Researcher: The target is a bacterial DUF4406 domain-containing protein: MKIYIAGKITKCLNFKAKFGAAEEKLCAEGHIVMNPAVLPGRFDFDDYMHICYAMIDVCDAVYFLDNWQDSRGAKLEMEYSIASGKMVLFEAMQAENLGNMMI

The starting nanobody, numbered sequentially, is: QVQLQESGGGLVQAGGSLRLSCAASGSIVSLYIITWYRQAPGKQREWVATMSRIGVIFYASSVEGRFTLSRDNAKNTVYLQMNSLKPEDTAVYYCNLSDLRGEYWGQGTQVTVSS

Modelled complex:
């Protein structure tokens, strides 16, 4: 699948390592990974949201790191992914078929 | 300008129940992603629950099955029903509304669960 990684970047000192580890794992599982942590810094929040929504649009699924709940951007991406009919995956759940959307 | 007022906190015995309220003014709660956080003394703020604008709800594993997040659009109020309370649930609880433009916080309401 094509998979976008969502998680906390702002005020997260090790975000590049967290996103990189997730990318490495998902690539090893045979997926094509869209990693937004490689985007250059110092753009506005709205710029990043515009770019990241376009990245999500071209993916089949969004993989949420276990810190996503503390990020306004990742919470917005969660809502966008649900509204766009994307498969929603969580780092803590381990398997794609365990129910990707919790109600 | 959105303003949030939490209420409903207090002292309760373990196993008891409380319902927290977050009343909003200046905008409508259904336009936002709704999140409850909590913070115990000396600890980092902890995520409790999130509701999307379309009503999809996520809970922290520590509260799932015990806490229920809801909203009442007519009263412009968000609720957190907390059942089977434990001493570990003792914290200041914060309501958060988020959208693309920003986020808004209440001042918090204290919940104390005695053993």

Modeller: All structures and effects on binding here are computed, not measured.

Researcher: The first trial is R53N. The binder's Arg53, in CDR2, meets target Glu79 through packing, a salt bridge and a backbone hydrogen bond. What happens?

Modeller: Predicted binding is greatly reduced, and no reliable pose emerges. This design probably depends on the salt bridge, which neutral asparagine cannot form. The starting sequence remains the parent.

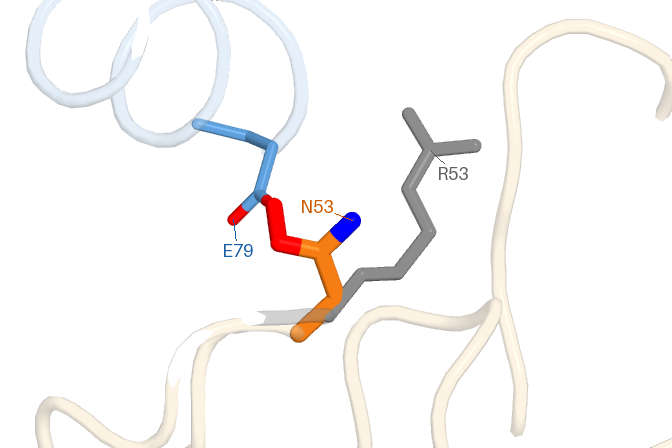
R53N near Glu79, with the old side chain gray, the new one orange and target residues blue. The close-ups each come from a single predicted structure, whose polar contacts are dashed; the description keeps to bonds found in a majority of the models.

Researcher: What about Y32F/I33V/I54V/S98D? In CDR1, Tyr32 makes no consistent contact, while Ile33 rests against target Lys75, Leu76 and Glu79. Ile54 meets target Ile82, and CDR3's Ser98 hydrogen-bonds to Lys75.

Modeller: Predicted affinity is higher, making this the parent. Asp98 forms a salt bridge with Lys75 and lies against target Arg72. Phe32 stays unengaged, and both valines touch less. An acid plausibly suits this basic patch, though its contribution isn't isolated.

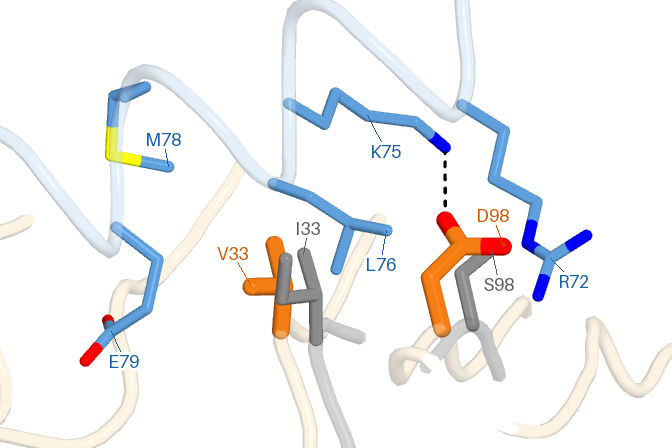
I33V and S98D with target Arg72, Lys75, Leu76, Met78 and Glu79.

Researcher: Next is R53V/V56I/D98N/R101K. Arg53 and Asp98 form those salt bridges, Val56 touches target Ile82, and Arg101 grazes Arg72.

Modeller: This is a far poorer predicted binder, with no dependable pose. Removing both salt bridges is the likely cause.

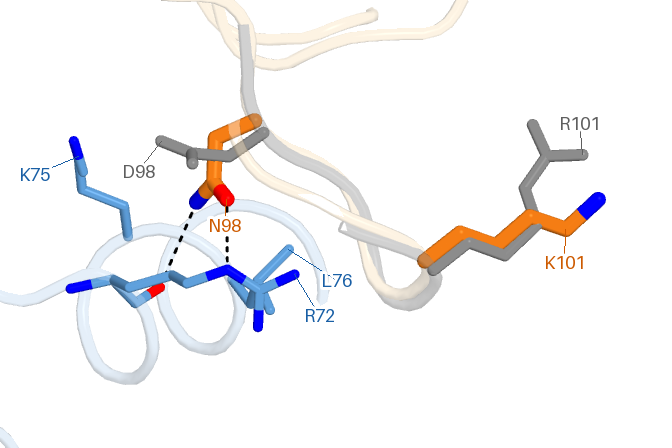
D98N and R101K with target Arg72, Lys75 and Leu76.

Researcher: And R53D/I57F/R101Q/G102W? Arg53 pairs with target Glu79, Ile57 has no stable contact, and Arg101 and Gly102 skim Arg72.

Modeller: Predicted affinity is much lower, and the binder cannot be placed reliably. Asp53 may repel Glu79, although the other substitutions could contribute.

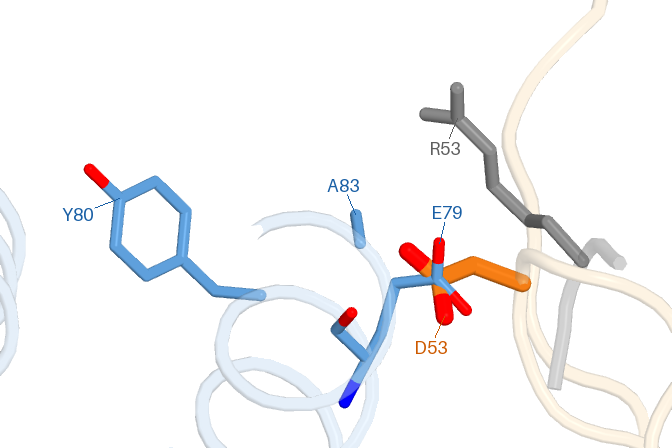
R53D laid onto the parent's pose, with target Glu79, Tyr80 and Ala83.

Researcher: What does S52F do? Ser52, in CDR2, touches only target Met78.

Modeller: Predicted binding is improved, and this becomes the parent. Phe52 reaches target Trp68, Lys75, Met78, Glu79 and Ile82. Phe32 now engages Leu76 and Glu79, while a few contacts elsewhere lapse. The ring probably fills a largely nonpolar space that serine leaves empty.

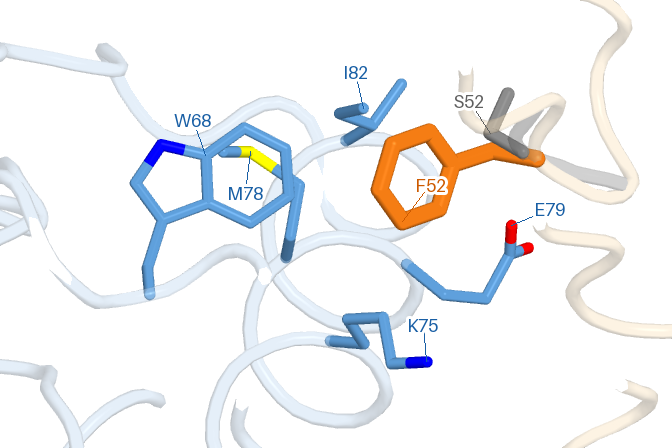
S52F with target Trp68, Lys75, Met78, Glu79 and Ile82.

Researcher: Then F52H replaces the ring lying across that patch.

Modeller: It is expected to be a much weaker binder. The pose shifts, His52 retains only Met78, and Phe32 loses its contacts. Histidine is presumably too small and polar here.

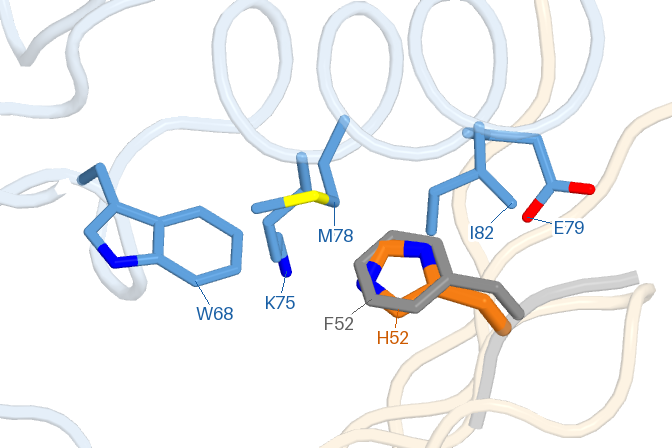
F52H with target Trp68, Lys75, Met78, Glu79 and Ile82.

Researcher: How about R53N/R101E? In this parent, Arg53 makes only its backbone hydrogen bond to target Glu79, and Arg101 brushes Arg72.

Modeller: The pair gives a better predicted binder and is carried forward. Asn53 keeps that bond, and Val54 gains packing and its own backbone bond to Glu79, though Phe52 leaves Ile82. Glu101 remains peripheral. R53N alone cost heavily earlier, but with Phe52 and Asp98 present, the arginine seems dispensable. Neither substitution can take sole credit.

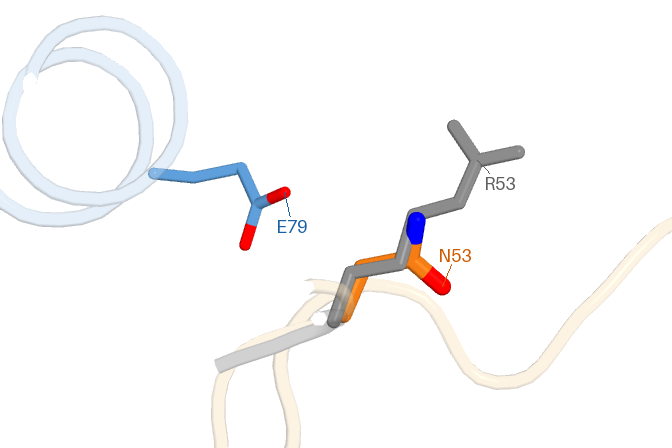
R53N with target Glu79.

Researcher: Next, F52Y/N53R. Phe52 contacts target Trp68, Lys75, Met78 and Glu79, and Asn53's backbone bonds to Glu79.

Modeller: Predicted binding is sharply reduced. Tyr52 keeps the ring's contacts and adds Ile82, and Arg53 forms a salt bridge with Glu79, but Val54 loses its hold on both those residues. That loss, or a poorly accommodated tyrosine hydroxyl, may outweigh the charge pair.

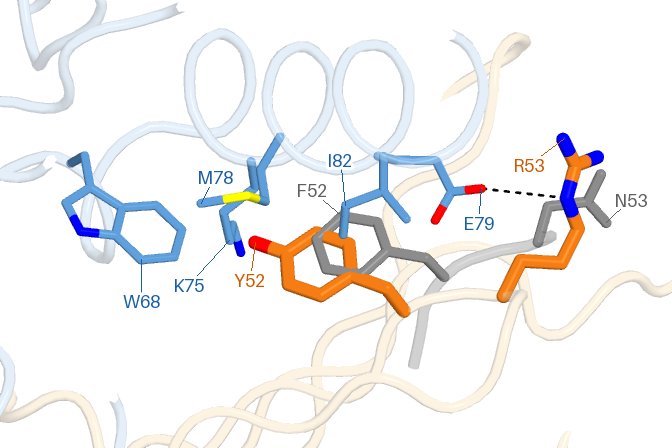
F52Y and N53R with target Trp68, Lys75, Met78, Glu79 and Ile82.

Researcher: And L100K, in CDR3? Leu100 only grazes target Tyr53 and Arg72.

Modeller: Predicted binding is essentially unchanged, so the parent stays. Lys100 just brushes Arg72, suggesting this side chain matters little.

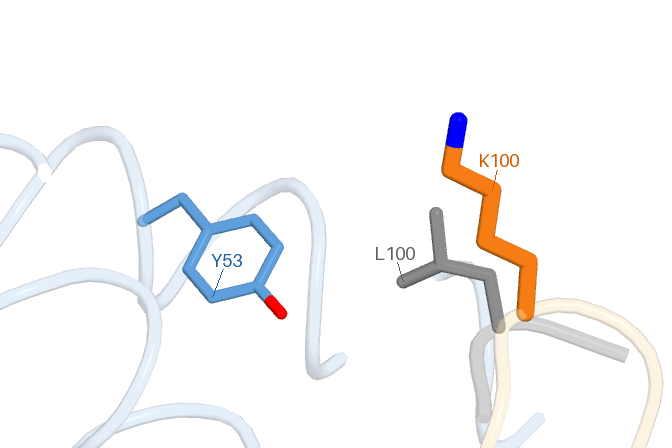
L100K with target Tyr53.

Researcher: Consider V54K/N96Q/D99Q/G102E. Val54 bonds to target Glu79 and nestles against it, Ile82 and Ala83. Asn96 hydrogen-bonds to Lys75, Asp99's backbone bonds to Arg72, and Gly102 skims Arg72.

Modeller: Predicted affinity is lower. The CDR3 contacts persist, but the pose shifts. Lys54 touches Ile82 and bonds to its backbone, giving up Glu79 and Ala83. Losing valine's compact fit may be responsible.

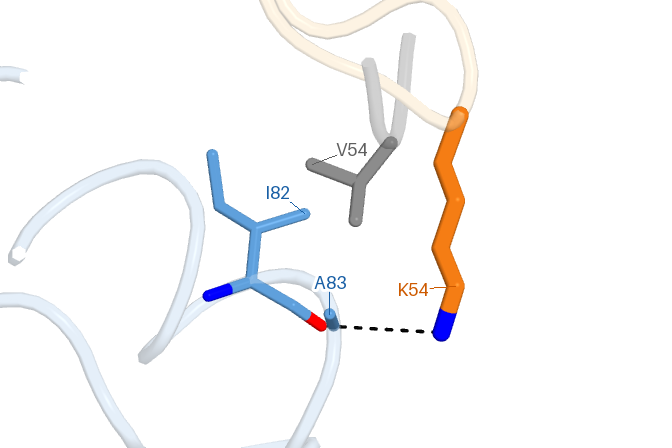
V54K with target Ile82 and Ala83, the old binder laid onto the new pose.

Researcher: What about V54L/F58I/G102E/E103P? Val54 sits as before, Phe58 lies against target Trp68 and Phe90, Gly102 grazes Arg72, and Glu103 rests on it.

Modeller: The result is a much poorer predicted binder, lacking a credible pose. Losing Phe58's aromatic packing or constraining CDR3 with proline could each explain it.

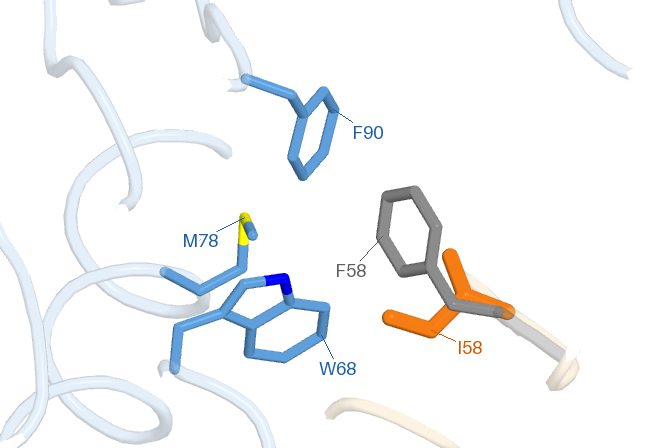
F58I laid onto the parent's pose, with target Trp68, Met78 and Phe90.

Researcher: Then V33I/E101K. Val33 touches target Lys75 and Glu79, while Glu101 brushes Arg72.

Modeller: Predicted affinity is about the same, and the parent is kept. Ile33 adds Leu76, Gly102 gains a backbone bond to Arg72, and Lys101 stays marginal. Charge at 101 seems unimportant, unless the substitutions offset each other.

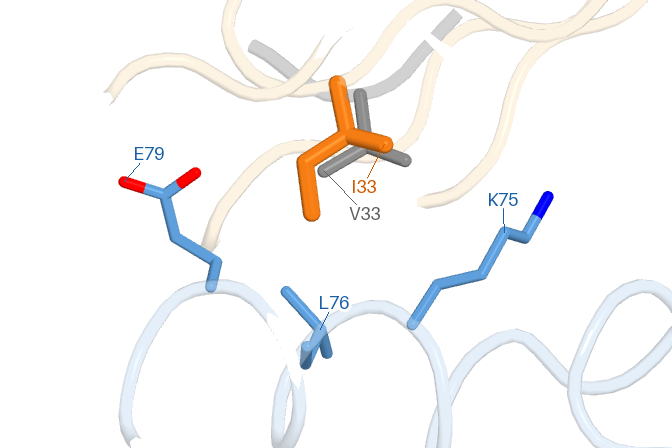
V33I with target Lys75, Leu76 and Glu79.

Researcher: What does F52S do to this parent, where Phe52 spans target Trp68, Lys75, Met78 and Glu79?

Modeller: Predicted binding is greatly reduced, with no trustworthy pose. The design apparently relies on the ring's packing.

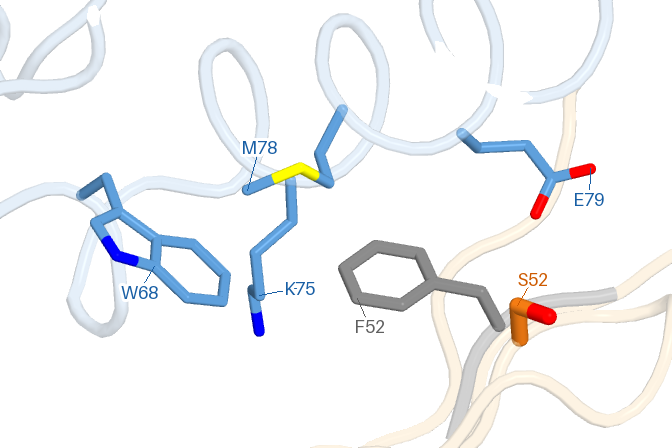
F52S laid onto the parent's pose, with target Trp68, Lys75, Met78 and Glu79.

Researcher: And F52H/D99L/L100S/G102A? Besides Phe52's patch, this involves Asp99's backbone bond to target Arg72 and the glancing contacts of Leu100 and Gly102.

Modeller: A far weaker binder is expected, and its placement is uncertain. His52 may be enough to explain that, given its earlier effect alone.

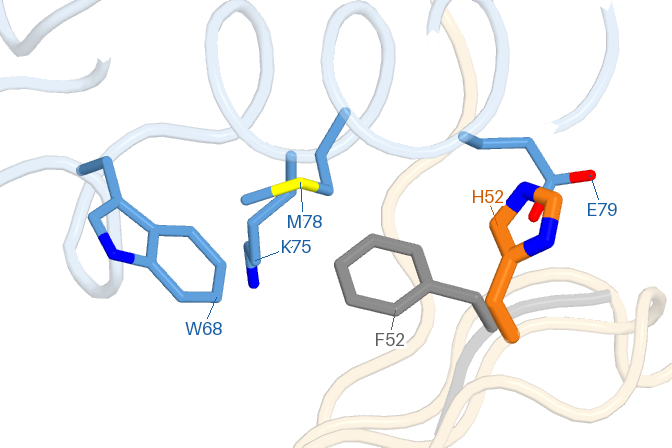
F52H laid onto the parent's pose, with target Trp68, Lys75, Met78 and Glu79.

Researcher: Next is F32L/T35G/F52S/D98M. Phe32 touches target Leu76 and Glu79. Thr35 hydrogen-bonds to Lys75, Phe52 lies against it, and Asp98 pairs with its charge.

Modeller: Predicted affinity is far lower, without a convincing pose. F52S does that alone, so we learn little about the rest, although removing Lys75's polar partners probably adds harm.

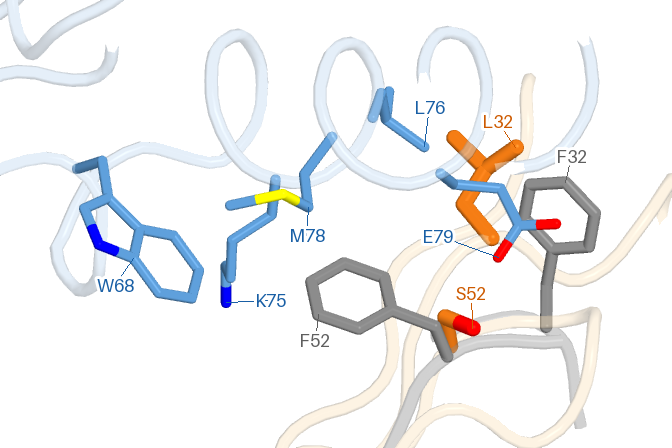
F52S and F32L laid onto the parent's pose, with target Trp68, Lys75, Leu76, Met78 and Glu79.

Researcher: What about D98H? Asp98 rests against target Arg72 and forms the Lys75 salt bridge.

Modeller: Predicted binding is severely reduced, and no reliable pose remains. Histidine lacks the negative charge and may crowd this basic site.

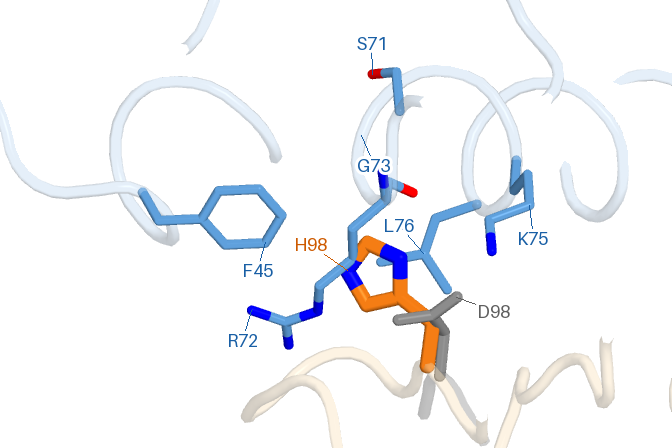
D98H laid onto the parent's pose, with target Phe45, Ser71, Arg72, Gly73, Lys75 and Leu76.

Researcher: And N53K/E103W? Asn53's backbone bonds to target Glu79, and Glu103 lies against Arg72.

Modeller: That makes a poorer predicted binder. Both contacts survive, Gly102 adds a backbone bond to Arg72, and Lys53 forms no salt bridge. The contacts don't explain the decline, though losing an acid near Arg72 might.

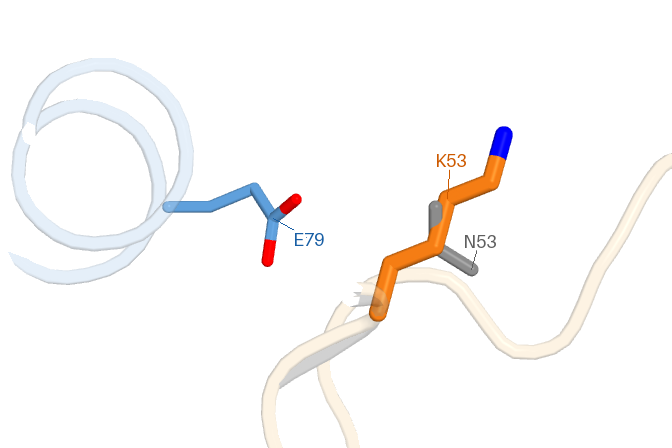
N53K with target Glu79.

Researcher: How does N53T affect that same backbone bond to target Glu79?

Modeller: Predicted affinity is lower. Thr53 keeps the bond and adds another, and Phe52 regains Ile82, but Val54 loses Glu79 and Ile82. Branched threonine may reshape the loop at its neighbor's expense.

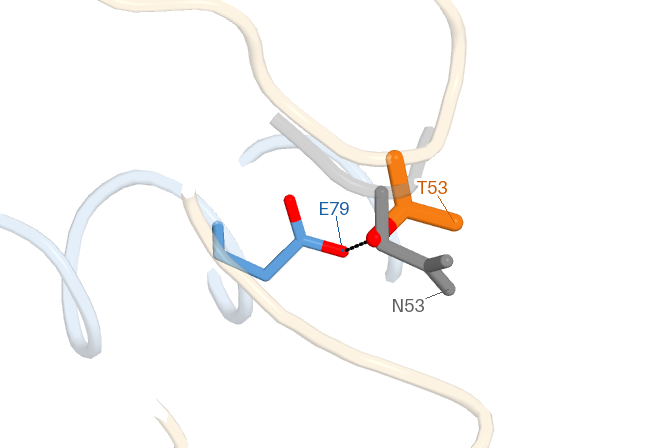
N53T with target Glu79.

Researcher: Which design is best overall?

Modeller: The parent carrying Y32F/I33V/S52F/R53N/I54V/S98D/R101E. It is expected to be a much stronger binder than the start, and its interface is confidently modelled: QVQLQESGGGLVQAGGSLRLSCAASGSIVSLFVITWYRQAPGKQREWVATMFNVGVIFYASSVEGRFTLSRDNAKNTVYLQMNSLKPEDTAVYYCNLDDLEGEYWGQGTQVTVSS

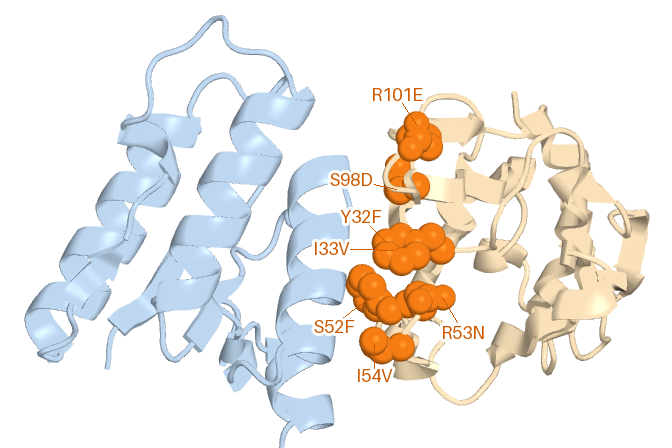
The final complex, target pale blue and binder pale orange, with side chains that differ from the start as orange spheres.

Researcher: What does this target want from a binder?

Modeller: The predictions favor phenylalanine at binder position 52, against target Trp68, Lys75, Met78 and Glu79, and aspartate at 98, by Lys75 and Arg72. Binder Thr35, Tyr37 and Asn96 also hydrogen-bond to Lys75. Asn53 and a compact Val54 hold Glu79 through their backbones.

The binder's Phe32, Val33, Val56 and Phe58 supply surrounding nonpolar packing, Trp47 meets target Gln69, and Asp99 and Glu103 meet Arg72, though none of these is tested alone. Positions 100 and 101 look tolerant.

The predictions argue against small or polar residues at 52, histidine at 98, and substitutions that gain a bond while unseating Val54.